The binder covered a patch of pilin from an unclassified Moritella, formed by two helical stretches and nearby loops, where tyrosines and leucines lay among charged side chains. The starting design was a helical minibinder of 92 residues. All complexes were modeled, and every binding outcome is a prediction drawn from them rather than a measurement.

Target sequence: MSTIIKTSAILGMVVLGGVYFGKPAYESYQITKALTQPINFGETLLPQIDKLIADYDYFPTTEDIAKAGINSSKIPMVAYISSTGDTLNIEGQLKLVLINDGIAPELINQKVIFVKDSNGEWSCSMTVEEQYRPTNCSINPPQQPVYVG

Starting binder sequence: GIEEAKKLLKKRFEKAEKIAEKYNFSESQFARLAVRQFYKVLKMMLRNGYPEEDFDEILDYALEYFKDKDDDFKEELKEVKEKVLKEKRELQ

Structure prediction before any mutation:
Amino acid sequence: MSTIIKTSAILGMVVLGGVYFGKPAYESYQITKALTQPINFGETLLPQIDKLIADYDYFPTTEDIAKAGINSSKIPMVAYISSTGDTLNIEGQLKLVLINDGIAPELINQKVIFVKDSNGEWSCSMTVEEQYRPTNCSINPPQQPVYVG
Amino acid sequence: GIEEAKKLLKKRFEKAEKIAEKYNFSESQFARLAVRQFYKVLKMMLRNGYPEEDFDEILDYALEYFKDKDDDFKEELKEVKEKVLKEKRELQ
């Protein structure tokens, strides 16, 4: 009686503990894993943006990238791509805006934002809550939108 | 001097026209590209210590090159020159 009860109680605590603590971590992992697709897609665009910058000598606008055939049609999770920068320098932002339906609530309408700084270096940022950000895209986005005149 | 700057600017404008043709630019896209080329030459002139009167002369050259363009485009060229001259004066 006593030994069987103790054994059953220990097994029950292990099973309940795994369910109770494992589910939130697994859901967070799944959210972070889903972000890999838009990040990888965006990274494939950066050389194409750099080619346009080399041709134009400024950061391309949304109109410029559309004319160059850059779009999100092959990546269902990305609703659209916008591109903003100052005409008088090469700094700018390439923003991948996630869809508003059919993905985790934490990702709806969020943005993956690739920033080209004054040194010409790319970084990856996003509006997604910090706890879900992959390590290769974990920084906060810039606060200042760049408007093209 | 100034004649070298004009030659460089002419080459940059010609390249801009080829790029605009390659990508089938709208009028606004071409204006952005051309203003950028002008700005680059102005910054070269600033870095190399060109006198202020040369900035007026290079603007006149650009306006003649684009004499058939609309007034909004021509005004943007003037504004960029004034921006660079303001930077030059702030170095004093």
């Amino acid at each position: 009686m006593s030994t069987i009860i103790k054994t059953s109680a220990i097994l029950g605590m292990v099973v309940l503990g795994g369910v109770y603590f494992g589910k939130p971590a697994y859901e967070s992992y799944q959210i972070t894993k889903a972000l890999t697709q838009p990040i990888n897609f965006g990274e494939t665009l950066l050389p194409q943006i750099d080619k346009l910058i080399a041709d134009y000598d400024y950061f391309p606008t949304t109109e410029d990238i559309a004319k160059a055939g850059i779009n999100s049609s092959k990546i269902p999770m990305v609703a659209y791509i916008s591109s903003t920068g100052d005409t008088l320098n090469i700094e700018g932002q390439l923003k991948l805006v996630l869809i508003n339906d059919g993905i985790a609530p934490e990702l709806i309408n969020q943005k993956v934002i690739f920033v080209k700084d004054s040194n010409g270096e790319w970084s990856c940022s996003m509006t997604v809550e910090e706890q879900y950000r992959p390590t290769n895209c974990s920084i906060n986005p810039p606060q200042q939108p760049v408007y093209v005149g | 001097g100034i004649e070298e700057a004009k030659k460089l600017l002419k080459k940059r404008f010609e390249k801009a026209e080829k790029i605009a043709e390659k990508y089938n630019f709208s009028e606004s896209q071409f204006a952005r590209l051309a203003v950028r080329q002008f700005y680059k030459v102005l910054k070269m002139m600033l870095r190399n210590g060109y006198p202020e009167e040369d900035f007026d002369e290079i603007l006149d050259y650009a306006l003649e090159y684009f004499k058939d363009k609309d007034d909004d485009f021509k005004e943007e060229l003037k504004e960029v020159k004034e921006k660079v001259l303001k930077e030059k004066r702030e170095l004093q």

Initially, the binder's first helix and following loop lay against target Asp55 and Tyr56, while its second helix crossed Asp57, Tyr58, Glu63 and Leu88. Each round was compared with the baseline, the best design up to that point. All substitutions were in the binder.

Round 1, Phe25→Met/Ser26→Met, had an unfavorable predicted effect on binding. In the loop between the first two helices, Phe25 had rested on target Tyr56 and Ser26 had hydrogen-bonded to Glu63. The variant could not be placed reliably on the target. Losing either the aromatic ring or the hydroxyl may have been responsible.

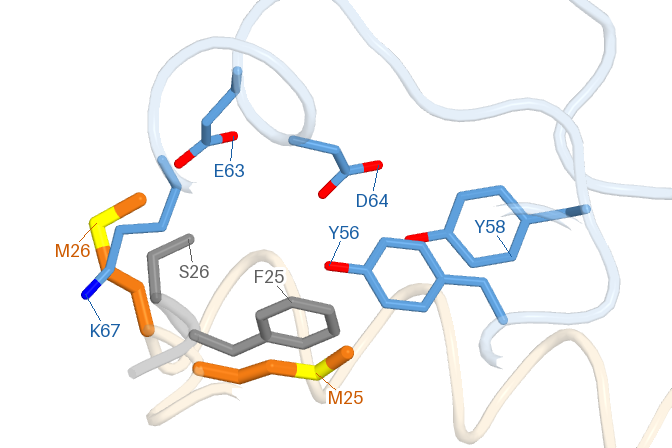
Phe25→Met/Ser26→Met near target Tyr56, Glu63 and Asp64, with old side chains in gray, new ones in orange and target residues in blue. The close-ups each come from a single predicted structure, whose polar contacts are dashed; the text counts only contacts that most of the models share.

According to the structural model, Phe25→Tyr/Arg36→Lys in round 2 sharply decreased binding. Arg36, in the second helix, had formed a salt bridge with target Asp57, hydrogen-bonded to the backbone of Asp57 and Leu88, and lain against Tyr58. Lysine kept the charge without the branched guanidinium group, while tyrosine added a hydroxyl beside target Tyr56. No dependable complex emerged, and the two effects could not be separated.

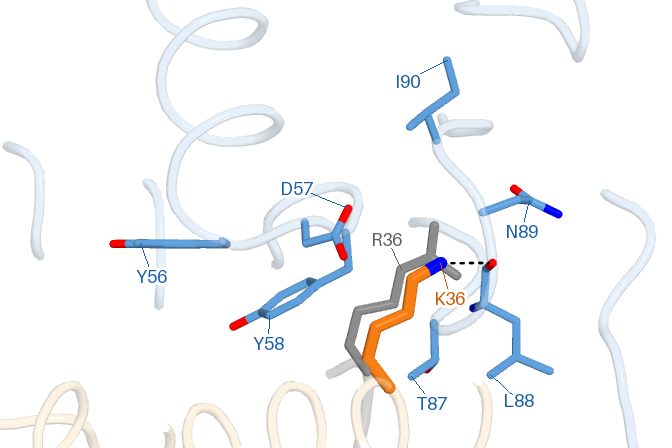
Arg36→Lys beside target Asp57, Tyr58 and Leu88.

Round 3, Arg12→Asp, gave essentially no change in predicted binding. This first-helix arginine had only grazed target Asp57, and the aspartate made no lasting contact, although binder Phe25 now reached Tyr58. The position was probably too peripheral for charge reversal to matter.

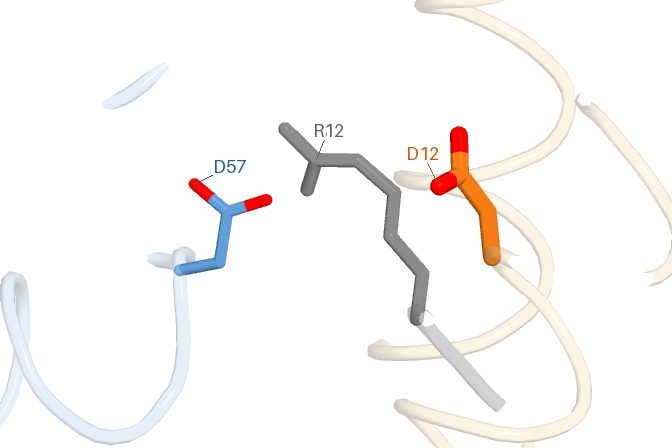
Arg12→Asp and target Asp57.

In round 4, Arg36→Tyr was computed to be neutral for binding. The salt bridge and backbone hydrogen bonds disappeared, but the ring lay against target Asp57, Tyr58, Leu88 and Asn89, and binder Phe25 again reached Tyr58. Packing apparently could stand in for the arginine's polar interactions. The starting design remained the baseline.

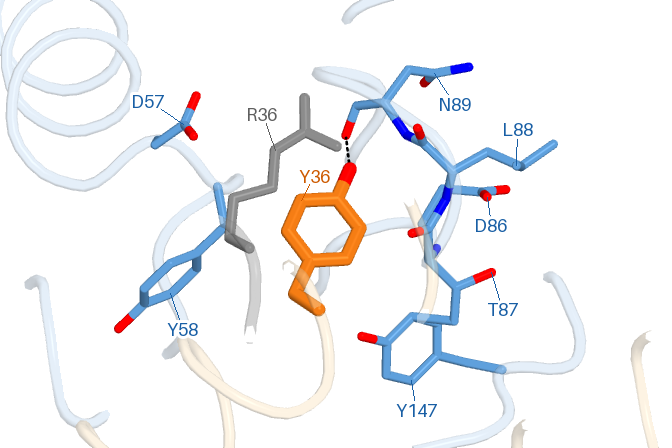
Arg36→Tyr among target Asp57, Tyr58, Leu88 and Asn89.

The model indicated that Arg36→Ile, in round 5, increased binding. Isoleucine exchanged the arginine's polar network for packing against target Tyr58 and Thr87. Binder Phe25 picked up Tyr58 and Tyr39 picked up Thr87, while Arg32 left Thr87 and Lys83 drew back from Leu88. A compact, branched side chain plausibly suited the ring and methyl group there, at less cost in shedding water than arginine. This variant became the baseline.

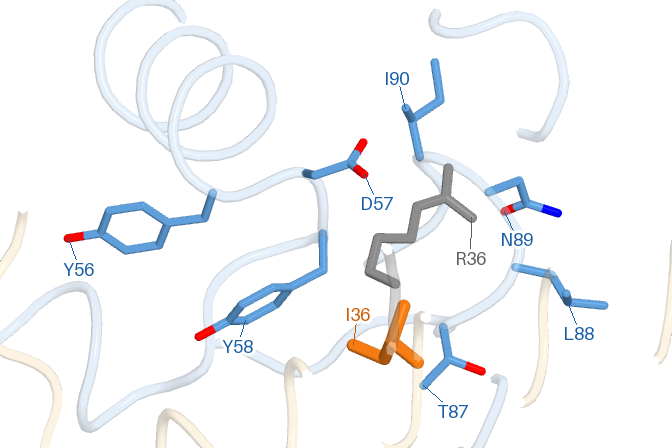
Arg36→Ile beside target Tyr58, Thr87 and Leu88.

Round 6, Lys15→Phe/Tyr23→Leu, produced a much worse predicted binder. Both positions lay in the first helix, where Lys15 had paired with target Asp57 and Tyr23 had covered Asp55 and Tyr56. The variant had no well-defined binding mode. Removal of the charge, of the broad tyrosine ring, or of both could have accounted for this.

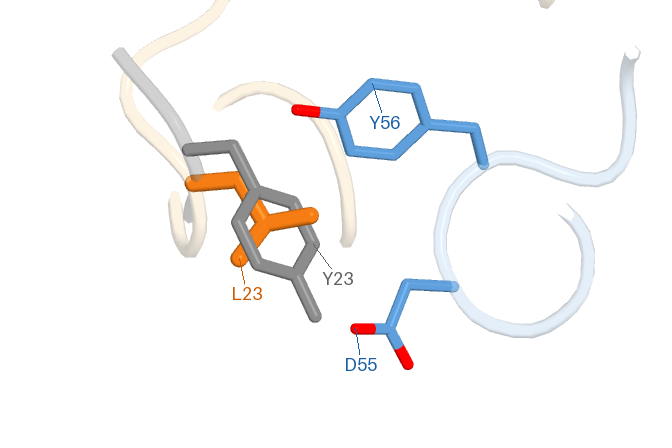
Tyr23→Leu facing target Asp55 and Tyr56.

The modeled effect of Gln29→Asp/Lys83→Glu in round 7 was strongly unfavorable. Gln29, early in the second helix, had lain against target Glu63 and hydrogen-bonded to Asp64 and Lys67, whereas Lys83, in the fourth helix, had only brushed Tyr147. No reliable placement was found. A carboxylate beside two acidic target residues was the likelier cause, although neither substitution was tested alone.

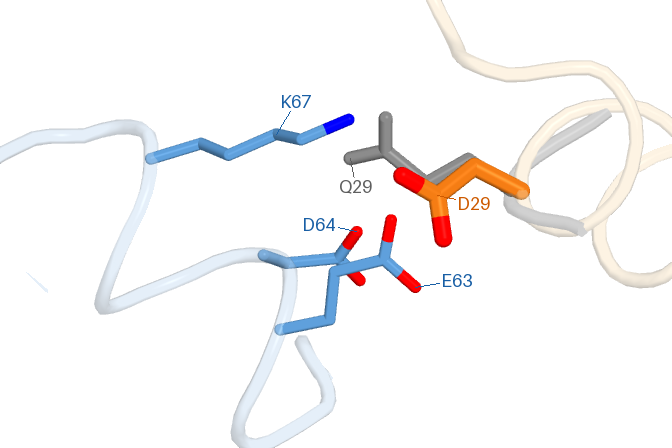
Gln29→Asp, overlaid on the baseline pose, near target Glu63, Asp64 and Lys67.

According to the model, Lys40→Ala in round 8 decreased binding. This second-helix lysine had made a salt bridge with target Asp57 and a hydrogen bond to its backbone, and alanine kept no stable contact. Binder Phe25, Ser28 and Tyr39 also lost their respective contacts with Tyr58, Glu63 and Thr87. Binder Ile19 and Lys22 gained contacts with Asp55, though Lys22 also neared the like-charged Lys51. The result suggested that a long, positive side chain was useful opposite Asp57.

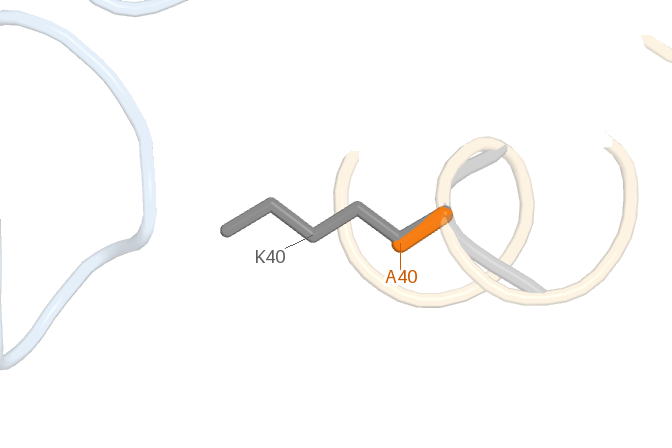
Lys40→Ala, with the earlier binder overlaid on the new pose and no target residue near enough to draw.

Round 9, Ile19→Leu/Arg32→Glu, yielded a far poorer binder in the prediction. Ile19, in the first helix, had touched target Tyr56. Arg32, in the second, had stretched along Tyr58 and Thr61 and hydrogen-bonded to the Gly85 backbone. The variant did not settle into a credible complex. The charge reversal was chemically the more drastic change, but this round could not isolate it.

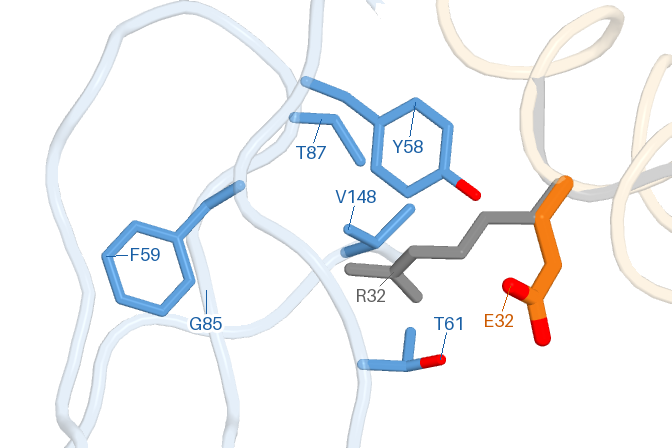
Arg32→Glu, overlaid on the baseline pose, near target Tyr58, Thr61 and Gly85.

In round 10, Gln29→His/Ile36→Ser was predicted to be highly unfavorable for binding, and the bound position was uncertain. A rigid imidazole may have been unable to reproduce the glutamine's hydrogen bonds to target Asp64 and Lys67. Serine, meanwhile, offered little of the nonpolar surface that isoleucine had presented to Tyr58 and Thr87.

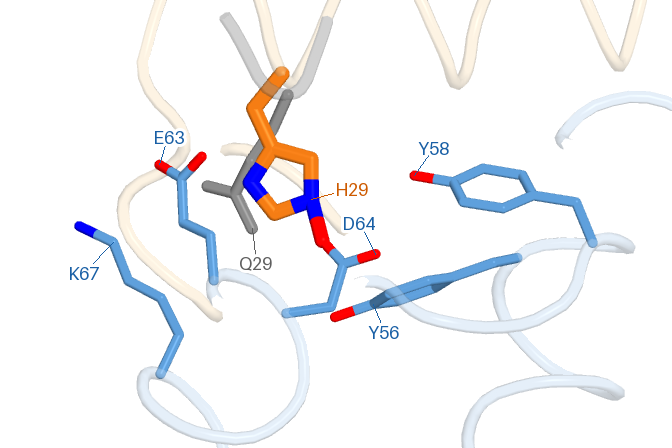
Gln29→His near target Glu63, Asp64 and Lys67.

In the model, Ile36→Thr in round 11 left binding about unchanged. Threonine kept the contact with target Tyr58 and traded Thr87 for Asp57. Binder Ile19, Tyr23 and Arg32 gained contacts, while Phe25, Ser28 and Tyr39 lost some. Its branched shape, resembling that of isoleucine, may have explained the tolerance. Ile36 was retained.

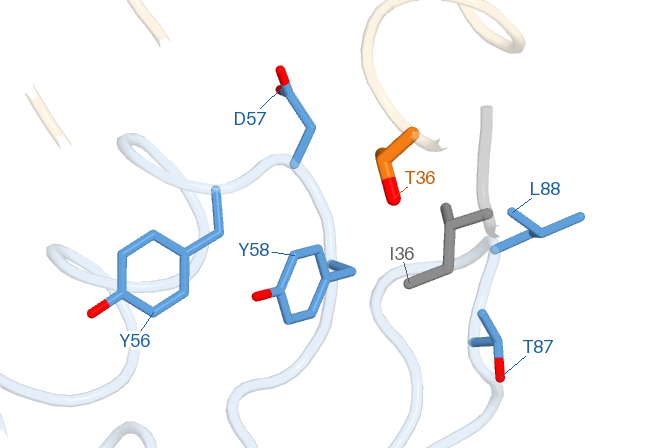
Ile36→Thr beside target Asp57, Tyr58 and Thr87.

Round 12, Leu33→Met/Tyr39→Glu, gave a much better predicted binder. In the second helix, Leu33 had contacted target Tyr58 alone, whereas the longer, more flexible methionine spanned Tyr56 and Tyr58. Glu39 kept the tyrosine's contact with Leu88 but not with Thr87. Binder Ile19 gained packing on Asp55, and Lys22 formed a salt bridge with it despite approaching Lys51. The Phe25 contact with Tyr58 and the Ser28 hydrogen bond to Glu63 were lost. A closer fit of methionine against the two rings was a plausible explanation, but neither substitution could be credited alone. Both were carried into the new baseline.

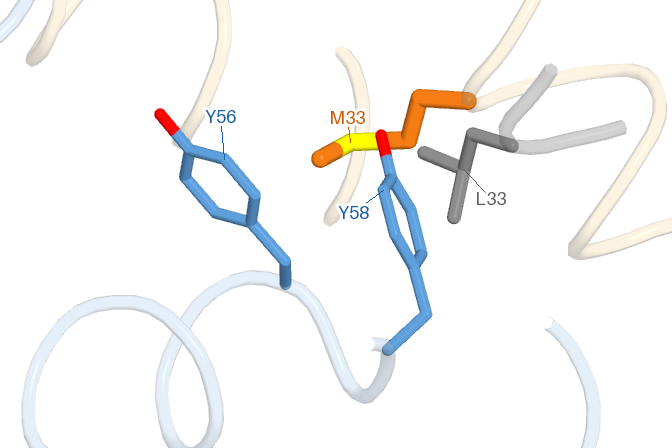
Leu33→Met against target Tyr56 and Tyr58.

The predicted effect of Ile19→Val/Phe30→Tyr in round 13 was neutral. The shorter valine still touched target Tyr56 but no longer Asp55, which suggested that the latter contact was dispensable. Position 30, in the second helix, had no sustained target contact with either ring. The baseline was kept.

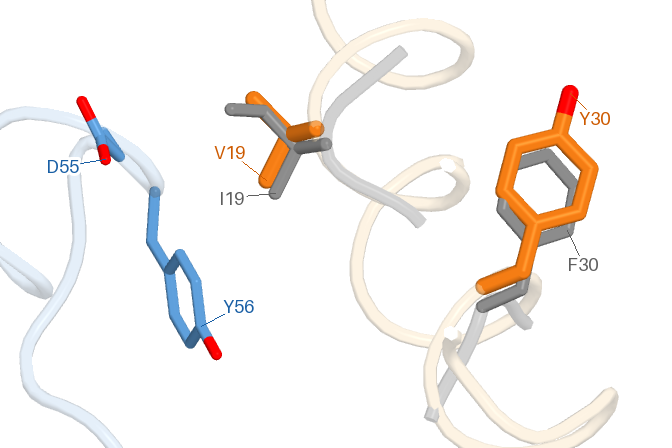
Ile19→Val/Phe30→Tyr, with target Asp55 and Tyr56.

According to the structural model, Arg32→Glu in round 14 greatly decreased binding. The arginine's only steady contact in this baseline was with target Thr61, yet the variant could not be positioned reliably. That contact hardly explained so large a loss, and repulsion from the acidic surface around Asp64 may have contributed. The result also suggested that this substitution could have been sufficient for the loss in round 9.

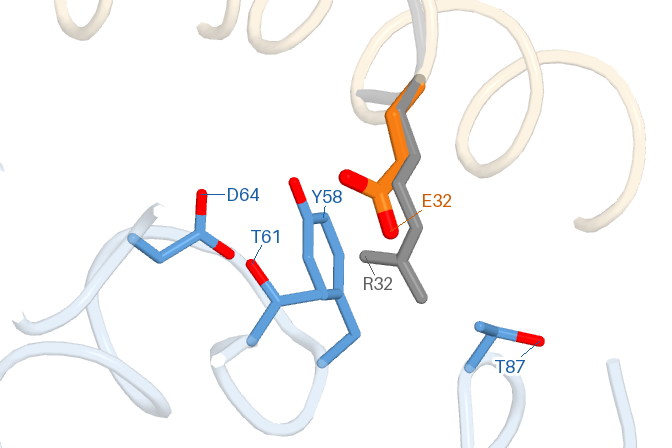
Arg32→Glu, overlaid on the baseline pose, near target Tyr58, Thr61 and Asp64.

Round 15, Tyr23→Gln/Glu39→Tyr, resulted in a much worse predicted binder. Tyr23 had packed against target Leu52, Asp55, Tyr56 and Ala68 and hydrogen-bonded to Asp55, but glutamine only skimmed Tyr56 and Lys67. Binder Ile19 and Lys22 also lost Asp55. The restored Tyr39 still touched Leu88, and binder Arg32, Gln37 and Lys83 gained contacts with Tyr58, Asp57 and Leu88, respectively. Loss of the ring at position 23 was the more evident explanation, consistent with round 6, although both rounds included a second substitution.

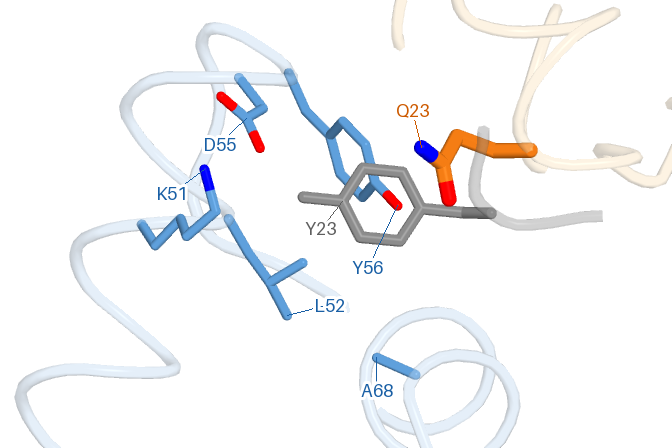
Tyr23→Gln near target Leu52, Asp55, Tyr56 and Ala68.

The best design overall came from round 12 and carried Leu33→Met/Arg36→Ile/Tyr39→Glu. It was predicted to bind far better than the starting design, and its interface was modeled with confidence.

Final binder sequence: GIEEAKKLLKKRFEKAEKIAEKYNFSESQFARMAVIQFEKVLKMMLRNGYPEEDFDEILDYALEYFKDKDDDFKEELKEVKEKVLKEKRELQ

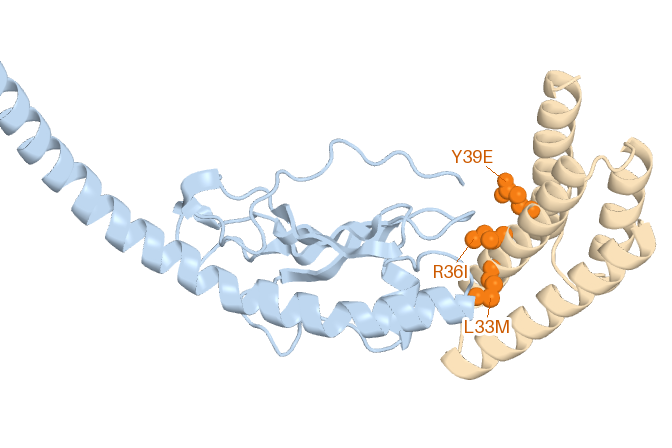
The final complex, with the target in pale blue, the binder in pale orange and side chains that differ from the start as orange spheres.

Overall, the predictions favored nonpolar packing on target Tyr56 and Tyr58, bordered by polar residues suited to the nearby acids. At binder position 36, isoleucine was preferred to arginine, and threonine did about as well. Methionine at 33 was favored in combination with glutamate at 39. The models also supported keeping lysine at 40 opposite target Asp57 and arginine at 32 beside Thr61. Evidence from paired substitutions pointed, less firmly, to Tyr23 over target Leu52, Asp55 and Tyr56, Phe25 on Tyr56, Ser26 at Glu63, and a neutral glutamine at 29 beside Asp64 and Lys67. Positions 12, 19 and 30 tolerated some change. The predictions argued against an acid at 32 or truncation of Lys40 and, more tentatively, against an acid at 29, serine at 36 or removal of the ring at 23.